# Fitting a nanobody to a heavy metal-binding protein

How does a binder grip a surface where acidic, basic and nonpolar groups lie side by side? Burying a charge costs it the company of water, so an interface must offer something in return while also matching the surface's shape. That is the problem posed here by a heavy metal-binding protein from Actinomycetes, or possibly one domain of it, where the site spans a helix and neighboring strands.

The binder is a 116-residue nanobody with three recognition loops, CDR1 to CDR3. All structures and binding changes described here are a model's predictions, not observations.

Target: MTHVTFSTTGFTCPSCVKKIEKTVGRLAGVDDVAVMFNANKVRVTFDETAQQADTIARTIADLGYPVTATSRPVAV

Starting nanobody: QVQLVESGGGLVRTGGSLRLSCAASGSYFIPYSVKWYRQAPGLQREWIATIRRYGKDDYASSVEGRFTGSRENEETVYLYLNNLEPEDTAVYYCEVFDIEEFRYYWGQGTQVTVSS

Modelled complex:
């Protein structure tokens, strides 16, 4: 499993939390997602053999929340 | 600090059923995926199920079709064990990885014993 933190923008109301969590959490290979609304971050744990950080980042951006940075992946 | 507690184990005959529970200590709900493992005497701990908050649950081939997970409420994750066989005899554990705290939590385990 791999842990990555995405830095985002566009968090304007709390409803984005559930939207991101449901959409990202349902992606293949994703175990968990946590939206850190006040920090403008999204943390994801995923199986790197079934999912890629770039795909997750595009998913977040396509929901309307541009990704400005991606952390180094950490094995978990 | 969060601690996990497994419960619902016991002695059951071949073909029987049990419901295991995984709960956090106190009044906390479990906001993350729960992984179930089991360990039979003399064997390594074996992954058997991942019960996700979002997305599809996954099962090891050895239990698929017989075991089913559920998140019926915010506080407890269940694992329904059906059509039990003597080979299912083990201590069953649940695990959570807290991605905000960057910490693993385990329970003490619950014993399941299947007699012929």
């Amino acid at each position: 499993m791999t842990h990555v933190t995405f830095s985002t923008t566009g968090f304007t109301c709390p409803s984005c939390v559930k939207k991101i969590e449901k959409t990202v959490g349902r992606l293949a290979g994703v175990d968990d997602v946590a939206v850190m609304f006040n920090a403008n971050k999204v943390r994801v744990t995923f199986d790197e053999t079934a999912q890629q950080a770039d795909t997750i980042a595009r998913t977040i951006a396509d929901l309307g929340y541009p990704v400005t940075a991606t952390s180094r992946p950490v094995a978990v | 600090q969060v601690q996990l507690v497994e419960s619902g184990g016991g002695l059951v005959r071949t073909g029987g059923s049990l419901r295991l529970s995984c709960a956090a200590s106190g009044s906390y709900f479990i906001p993350y995926s729960v992984k179930w493992y089991r360990q039979a005497p003399g064997l390594q701990r074996e992954w058997i199920a991942t019960i996700r908050r979002y997305g599809k649950d996954d099962y090891a081939s050895s239990v698929e079709g017989r075991f089913t997970g559920s998140r019926e409420n915010e506080e407890t994750v269940y694992l329904y064990l059906n059509n039990l066989e003597p080979e299912d005899t083990a201590v069953y554990y649940c695990e959570v990885f807290d991605i905000e705290e960057f910490r693993y939590y385990w329970g003490q385990g619950t014993q399941v014993t299947v007699s012929s």

Numbering is sequential along each chain and follows no antibody scheme. Mutations are always in the binder, and each variant is made from and compared with the parent sequence, the best design so far.

## K35M, Y54R and F97I

K35 in CDR1 forms a salt bridge with target D31. Y54 in CDR2 lies against the target helix at E21, K22 and G25, and F97 in CDR3 rests on target V76. Should we expect these mutations to leave binding intact, or change it?

Prediction: Change it, greatly for the worse. The model finds no convincing way to dock this variant. Losing a charge pair and two aromatic rings could hurt in several ways.

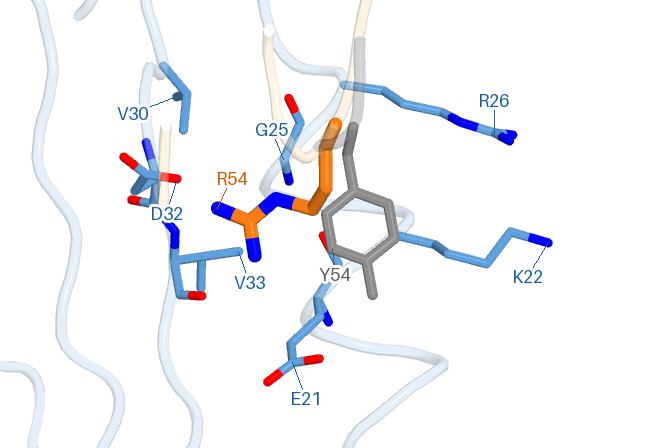
Y54R laid onto the parent's pose near target E21, K22, G25 and R26, with the old side chain gray, the new one orange and target residues blue. The close-ups each come from a single predicted structure, whose polar contacts are dashed; some don't hold up in repeat predictions, and the text doesn't count them.

## R52M and F102R

R52 in CDR2 pairs with target D31 and hydrogen-bonds to the backbone of target V30. F102 in CDR3 covers target H3, V74 and V76. Do these mutations improve predicted binding, or are they a liability?

Prediction: They're a serious liability, leaving no reliable complex. Methionine cannot replace arginine's polar bonds, and the new arginine may sit poorly among valines.

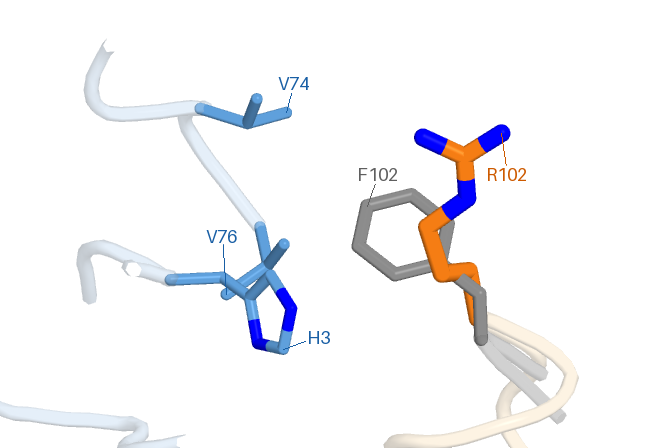
F102R laid onto the parent's pose beside target H3, V74 and V76.

## Y54R

This time only the tyrosine against target E21, K22 and G25 changes. Is Y54R likely to strengthen binding?

Prediction: No, it probably weakens it sharply. This mutation alone makes the docking uncertain. Arginine might seem a partner for target E21, but target K22 and R26 are nearby, and a flat ring probably covers the helix at G25 better than a flexible, charged chain.

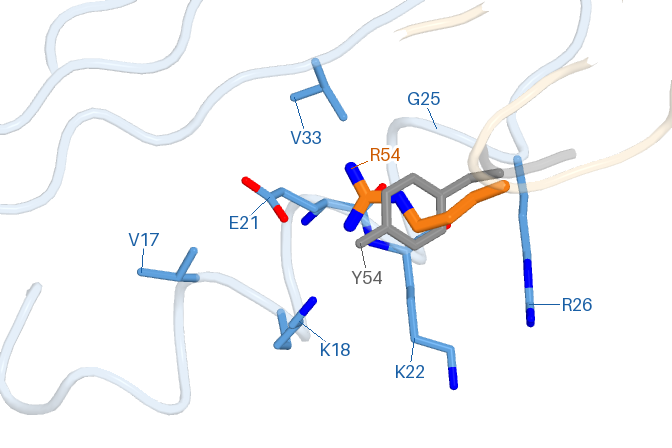
Y54R laid onto the parent's pose near target K18, E21, K22, G25 and R26.

## S33Q and I99L

S33 in CDR1 hydrogen-bonds to target D32 and the backbone of target D31. I99 in CDR3 nestles against target H3, D32 and R43. Should we expect binding to stay intact, or change?

Prediction: It changes, much for the worse, with no dependable placement. Glutamine may be too long for serine's close-range bonds, and leucine branches differently from isoleucine. Either could be responsible.

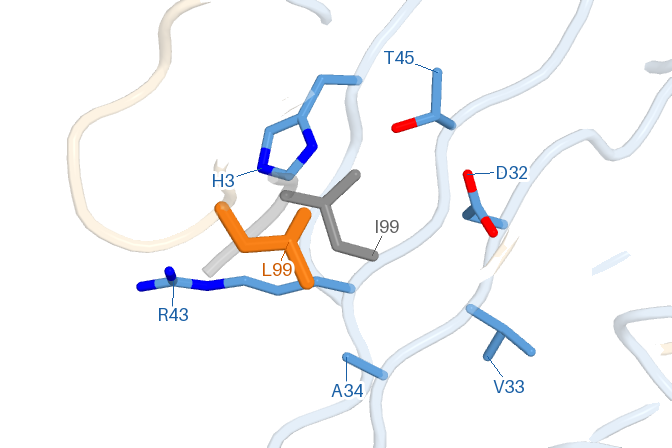
I99L laid onto the parent's pose among target H3, D32, R43 and T45.

## K35N, Y54R and I99E

These mutations replace the lysine paired with target D31, the tyrosine on the target helix, and the isoleucine beside target H3, D32 and R43. Is the set a predicted improvement, or a liability?

Prediction: It's a major liability, and the binding geometry is unresolved. Y54R is damaging enough by itself, so we learn little about its companions.

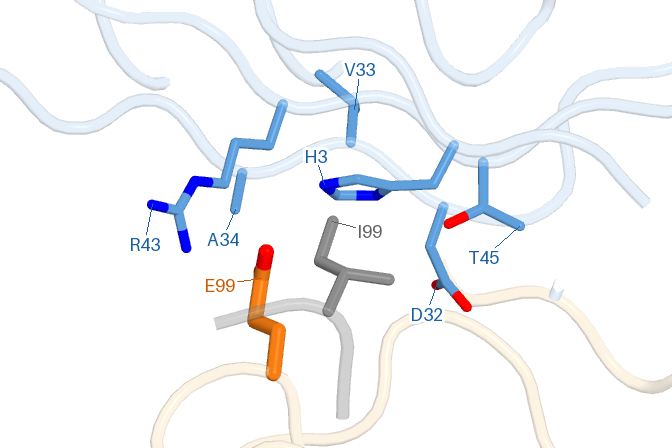
I99E laid onto the parent's pose near target H3, D32 and R43.

## I99A, F102V and Y104S

Three CDR3 side chains shrink. I99 meets target H3, D32 and R43, F102 covers target H3, V74 and V76, and Y104 grazes target V76. Is this likely to strengthen binding?

Prediction: No, it probably weakens it severely. The model cannot settle on a complex. Perhaps too much nonpolar surface disappears at once, though no single mutation can be blamed.

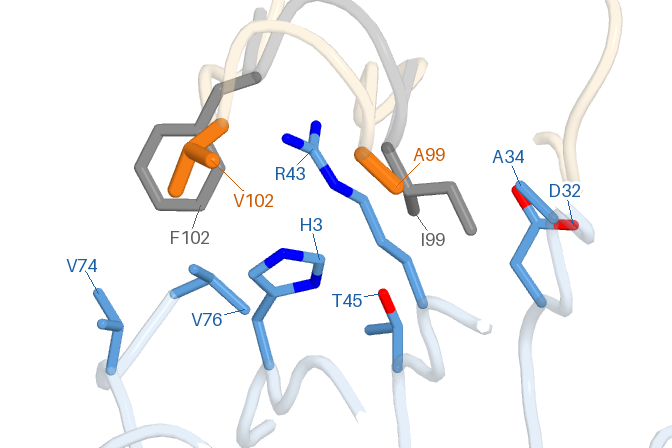
I99A and F102V with target H3, D32, R43, V74 and V76.

## Y54F and E100N

Y54 lies on target E21, K22 and G25. E100 in CDR3 contacts target A34 and bonds through its own backbone to target R43. Should we expect these mutations to preserve binding, or change it?

Prediction: They leave it about intact, and the parent stays. F54 covers the same helix residues, suggesting that the ring matters more than the hydroxyl. N100 only skims target A34 and R43, while binder I99 gains a backbone hydrogen bond to R43.

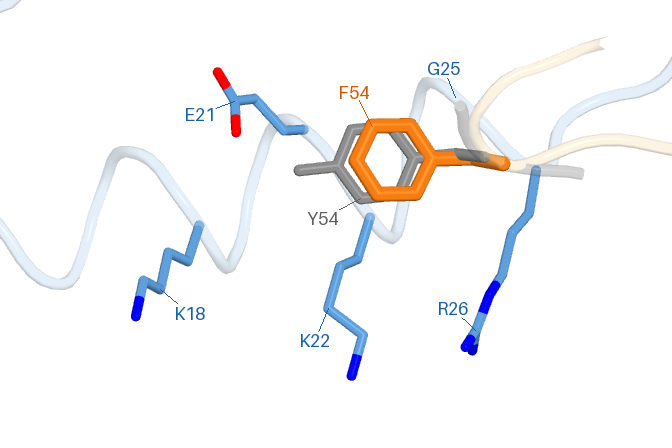
Y54F beside target E21, K22, G25 and R26.

## G55L

G55 in CDR2 makes only faint contact with target G25 and R26. Does giving it a leucine side chain improve predicted binding, or is that a liability?

Prediction: It's a severe liability, with no credible docking. Glycine probably lets the loop approach the helix closely, or adopt a backbone shape that leucine resists. Faint contact need not mean spare room.

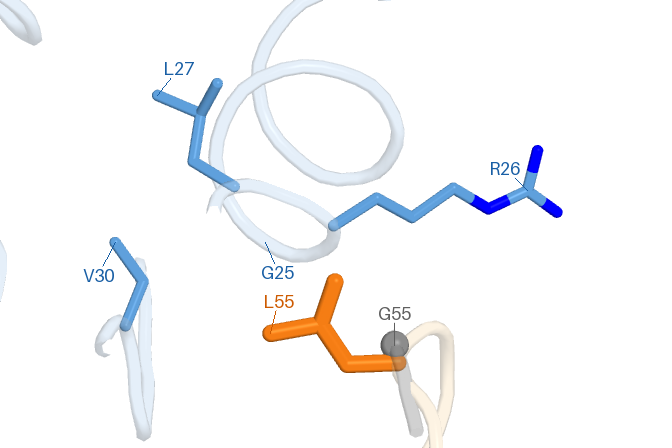
G55L laid onto the parent's pose near target G25, R26, L27 and V30.

## Y32D, R53F and I99E

Y32 in CDR1 leans on target D32, R53 in CDR2 has no lasting target contact, and I99 meets target H3, D32 and R43. Are these mutations likely to strengthen binding?

Prediction: No, they probably weaken it greatly, and the nanobody's position becomes uncertain. Two new carboxylates near target D32 could cause repulsion, although the three effects cannot be separated.

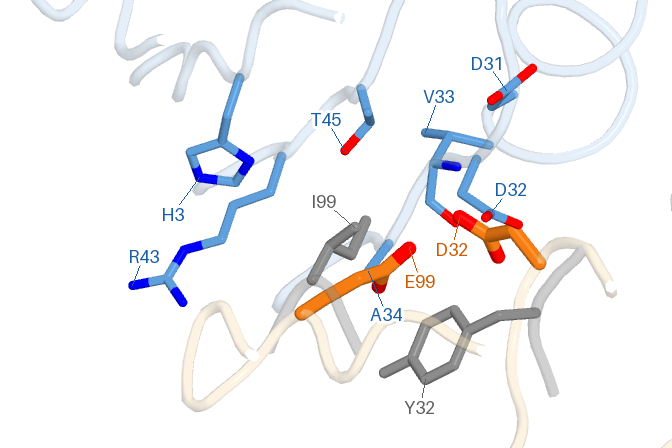
I99E and Y32D laid onto the parent's pose near target D31, D32 and R43.

## R52K and F102M

R52 engages target D31 and the V30 backbone, while F102 covers target H3, V74 and V76. One mutation keeps the charge, and the other stays nonpolar. Should we expect binding to hold, or change?

Prediction: It changes, far for the worse, without a trustworthy complex. Lysine may be unable to span both partners as arginine's broad guanidinium group does, but F102M could also contribute.

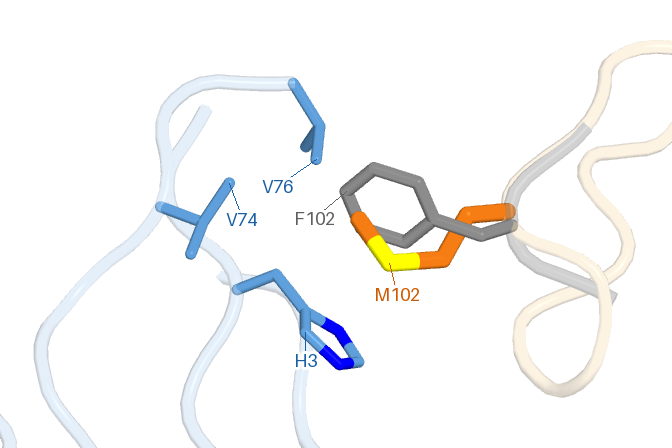
F102M beside target H3, V74 and V76.

## S33Y

S33 hydrogen-bonds with target D31 and D32, and tyrosine also offers a hydroxyl. Does S33Y improve predicted binding, or is it a liability?

Prediction: It's a large liability, and no clear binding mode emerges. The ring carries the hydroxyl much farther out and probably crowds a close approach to the target strand. That would also fit the result with S33Q.

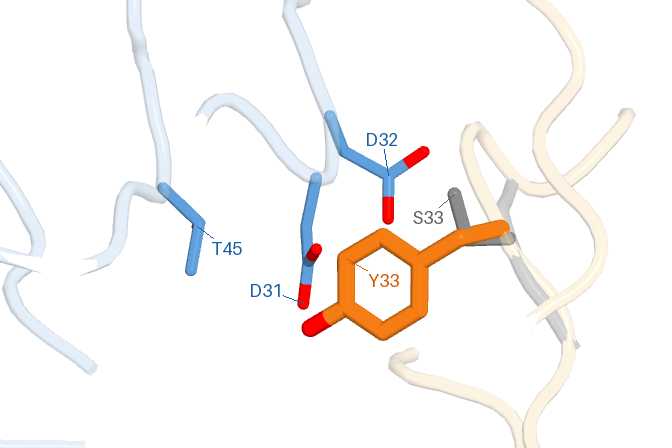
S33Y laid onto the parent's pose near target D31, D32 and T45.

## Y104H

Y104 sits at the edge of the interface, just brushing target V76. Is the smaller ring of histidine likely to strengthen binding?

Prediction: Yes, likely, and Y104H joins the parent sequence. H104 still only brushes V76, but binder S33 now presses against target D31, and binder F97 reaches target T45. The benefit may come from neighbors settling, since the histidine's own contact does not explain it.

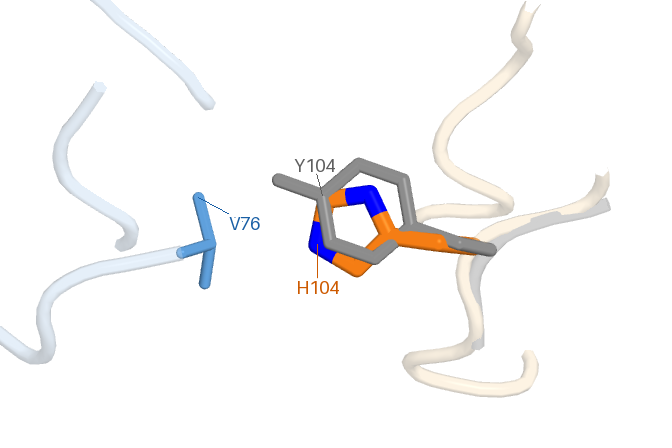
Y104H beside target V76.

## R52K, R53Y and F97R

R52 holds target D31 and the V30 backbone, R53 now grazes target E21, and F97 rests on target T45 and V76. Should we expect these mutations to leave binding intact, or change it?

Prediction: Change it, much for the worse, with no secure placement. R52K again appears in a poor variant, but burying a charge at position 97 is another plausible cause.

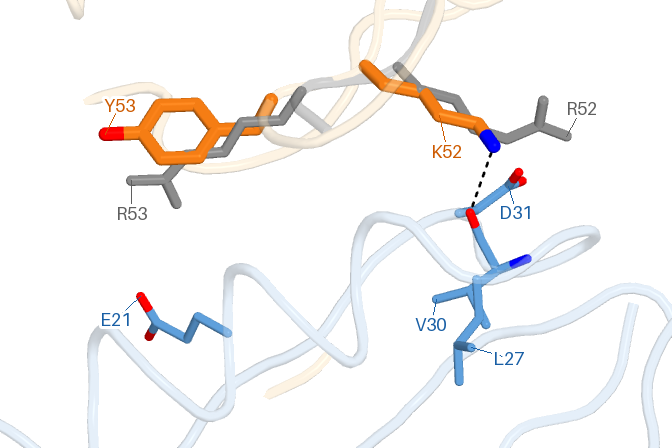
R52K and R53Y with target E21, L27, V30 and D31.

## F97W and F102N

F97 contacts target T45 and V76, and F102 contacts target H3, V74 and V76. Does this pair of mutations improve predicted binding, or is it a liability?

Prediction: It's a heavy liability, and the model cannot place the nanobody reliably. Tryptophan may be too bulky, or asparagine too polar for the valines.

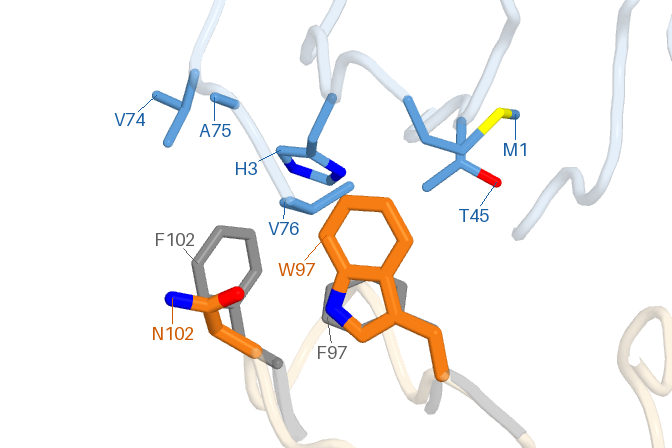
F97W and F102N laid onto the parent's pose near target H3, T45, V74 and V76.

## S33K, K35F and Y54E

S33 bonds to target D31 and D32, K35 pairs with target D31, and Y54 covers the target helix. Are these mutations likely to strengthen binding?

Prediction: No, they probably weaken it drastically, and the docking is unresolved. Lysine at position 33 might attract the aspartates, but it probably lacks room, and both a salt bridge and the ring on the helix are removed.

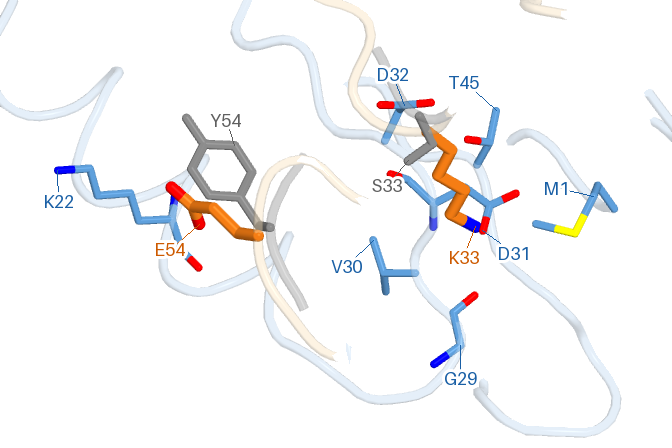
S33K and Y54E laid onto the parent's pose near target K22, D31 and D32.

## F97Y, E100R and F102V

F97 rests on target T45 and V76, E100 contacts target A34 and R43, and F102 covers target H3, V74 and V76. Should we expect binding to stay intact, or change?

Prediction: It changes for the better, and all three mutations enter the parent sequence. Y97 keeps the old contacts and adds packing and a hydrogen bond with target H3. R100 retains the contact with target A34 and the backbone bond to R43, lies along target M36, and forms a salt bridge with target E21.

V102 only skims target H3 and R43, and binder I99 loses packing against target H3, D32 and V33. The new polar bonds plausibly outweigh those losses, but the credit belongs to the set. Evidently position 102 need not be aromatic in this setting.

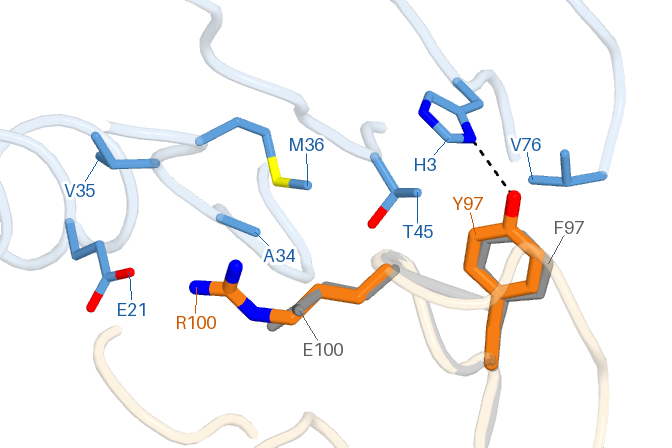
E100R and F97Y with target H3, E21, A34, M36, T45 and V76.

## R52Y and R100S

R52 pairs with target D31 and bonds to the V30 backbone. R100 pairs with target E21 and contacts target A34, M36 and R43. Do these mutations improve predicted binding, or are they a liability?

Prediction: They're a grave liability, leaving no convincing complex. Neither replacement can form a salt bridge, which probably matters, though we cannot tell which loss costs more.

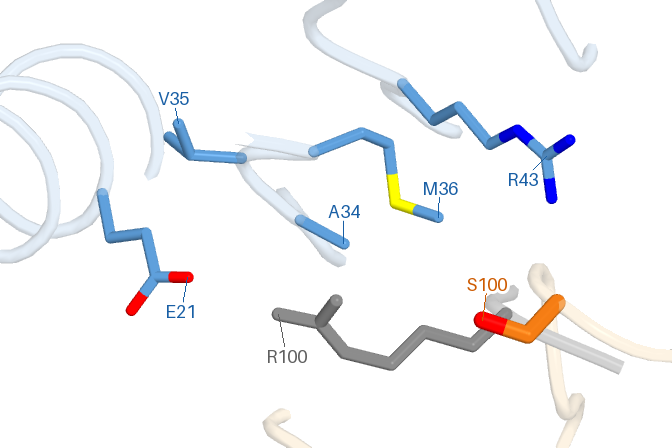
R100S laid onto the parent's pose near target E21, A34, M36 and R43.

## F29I and P31I

In CDR1, F29 has no persistent target contact, and P31 lightly touches target D32. Are two isoleucines likely to strengthen binding?

Prediction: Yes, likely, and both are carried into the parent sequence. Neither makes steady contact with the target, so contacts do not explain the gain. A change in the loop's preferred shape is one possibility.

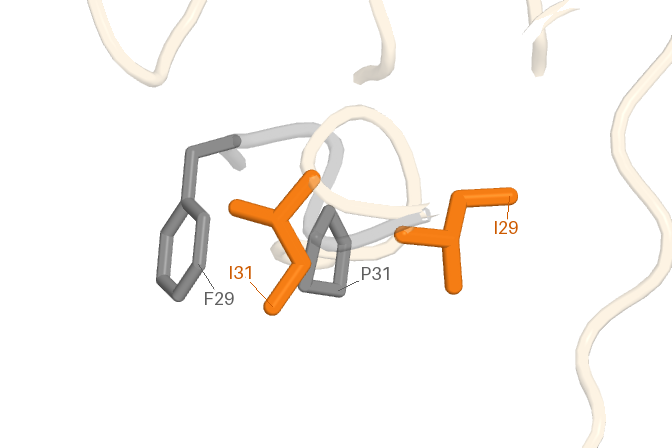
P31I and F29I, with no target residue close enough to be drawn.

## R52H and Y97R

R52 bonds with target D31 and the V30 backbone. Y97 hydrogen-bonds to target H3 and lies against target H3, T45 and V76. Should we expect these mutations to leave binding intact, or change it?

Prediction: Change it, far for the worse, so the parent stays. H52 touches target D31 without arginine's polar bonds, and R97 merely grazes target D32 and V76.

Elsewhere, binder Y54 gains contact with target R26, and binder I99 with target A34. However, binder S33 loses its packing against target D31, and backbone hydrogen bonds disappear between binder G55 and target G25 and between binder I99 and target R43. The whole interface appears to shift.

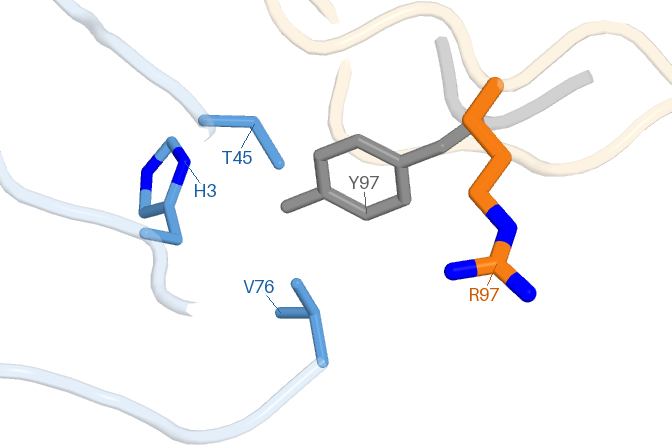
Y97R with target H3, T45 and V76.

## What the predictions favor

The best design carries F29I, P31I, F97Y, E100R, F102V and Y104H. It is predicted to bind far better than the starting nanobody, with a confidently modelled interface.

Final nanobody: QVQLVESGGGLVRTGGSLRLSCAASGSYIIIYSVKWYRQAPGLQREWIATIRRYGKDDYASSVEGRFTGSRENEETVYLYLNNLEPEDTAVYYCEVYDIREVRHYWGQGTQVTVSS

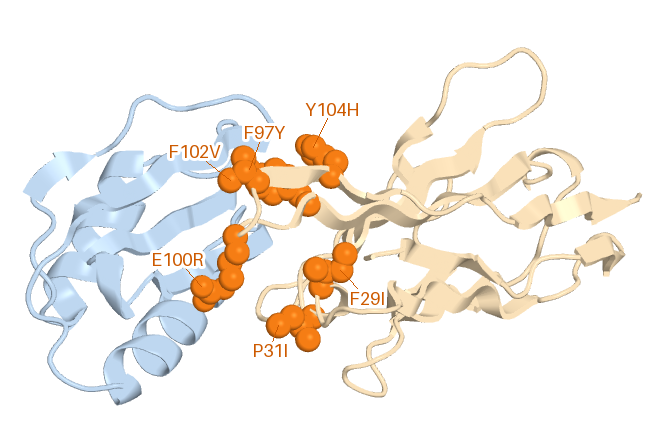
The whole final complex, with the target pale blue, the binder pale orange and side chains that differ from the start as orange spheres.

Around target D31 and D32, the predictions favor a small hydrogen-bonding residue, S33, supported by the ring of Y32 and the positive charges of K35 and R52. Against the target helix, they favor an aromatic ring at position 54 and glycine at 55, whose backbone bonds to that of target G25.

In CDR3, they favor Y97 for its ring and its hydrogen bond to target H3, and nonpolar I99 against target D32, V33 and R43 to T45. The long, positive R100 reaches target E21, lies across A34 and M36, and bonds to the V35 backbone. The peripheral positions 29, 31, 102 and 104 have room for change.

The clearest things to avoid, each tested alone, are tyrosine at 33, arginine at 54 and leucine at 55. Every replacement of K35, R52 or I99 also fares badly, but always alongside other mutations, so the case for keeping them is less direct. Overall, the predictions favor positive charges that can reach the target's acids, rings on its packing surfaces, and small residues where the two backbones come close.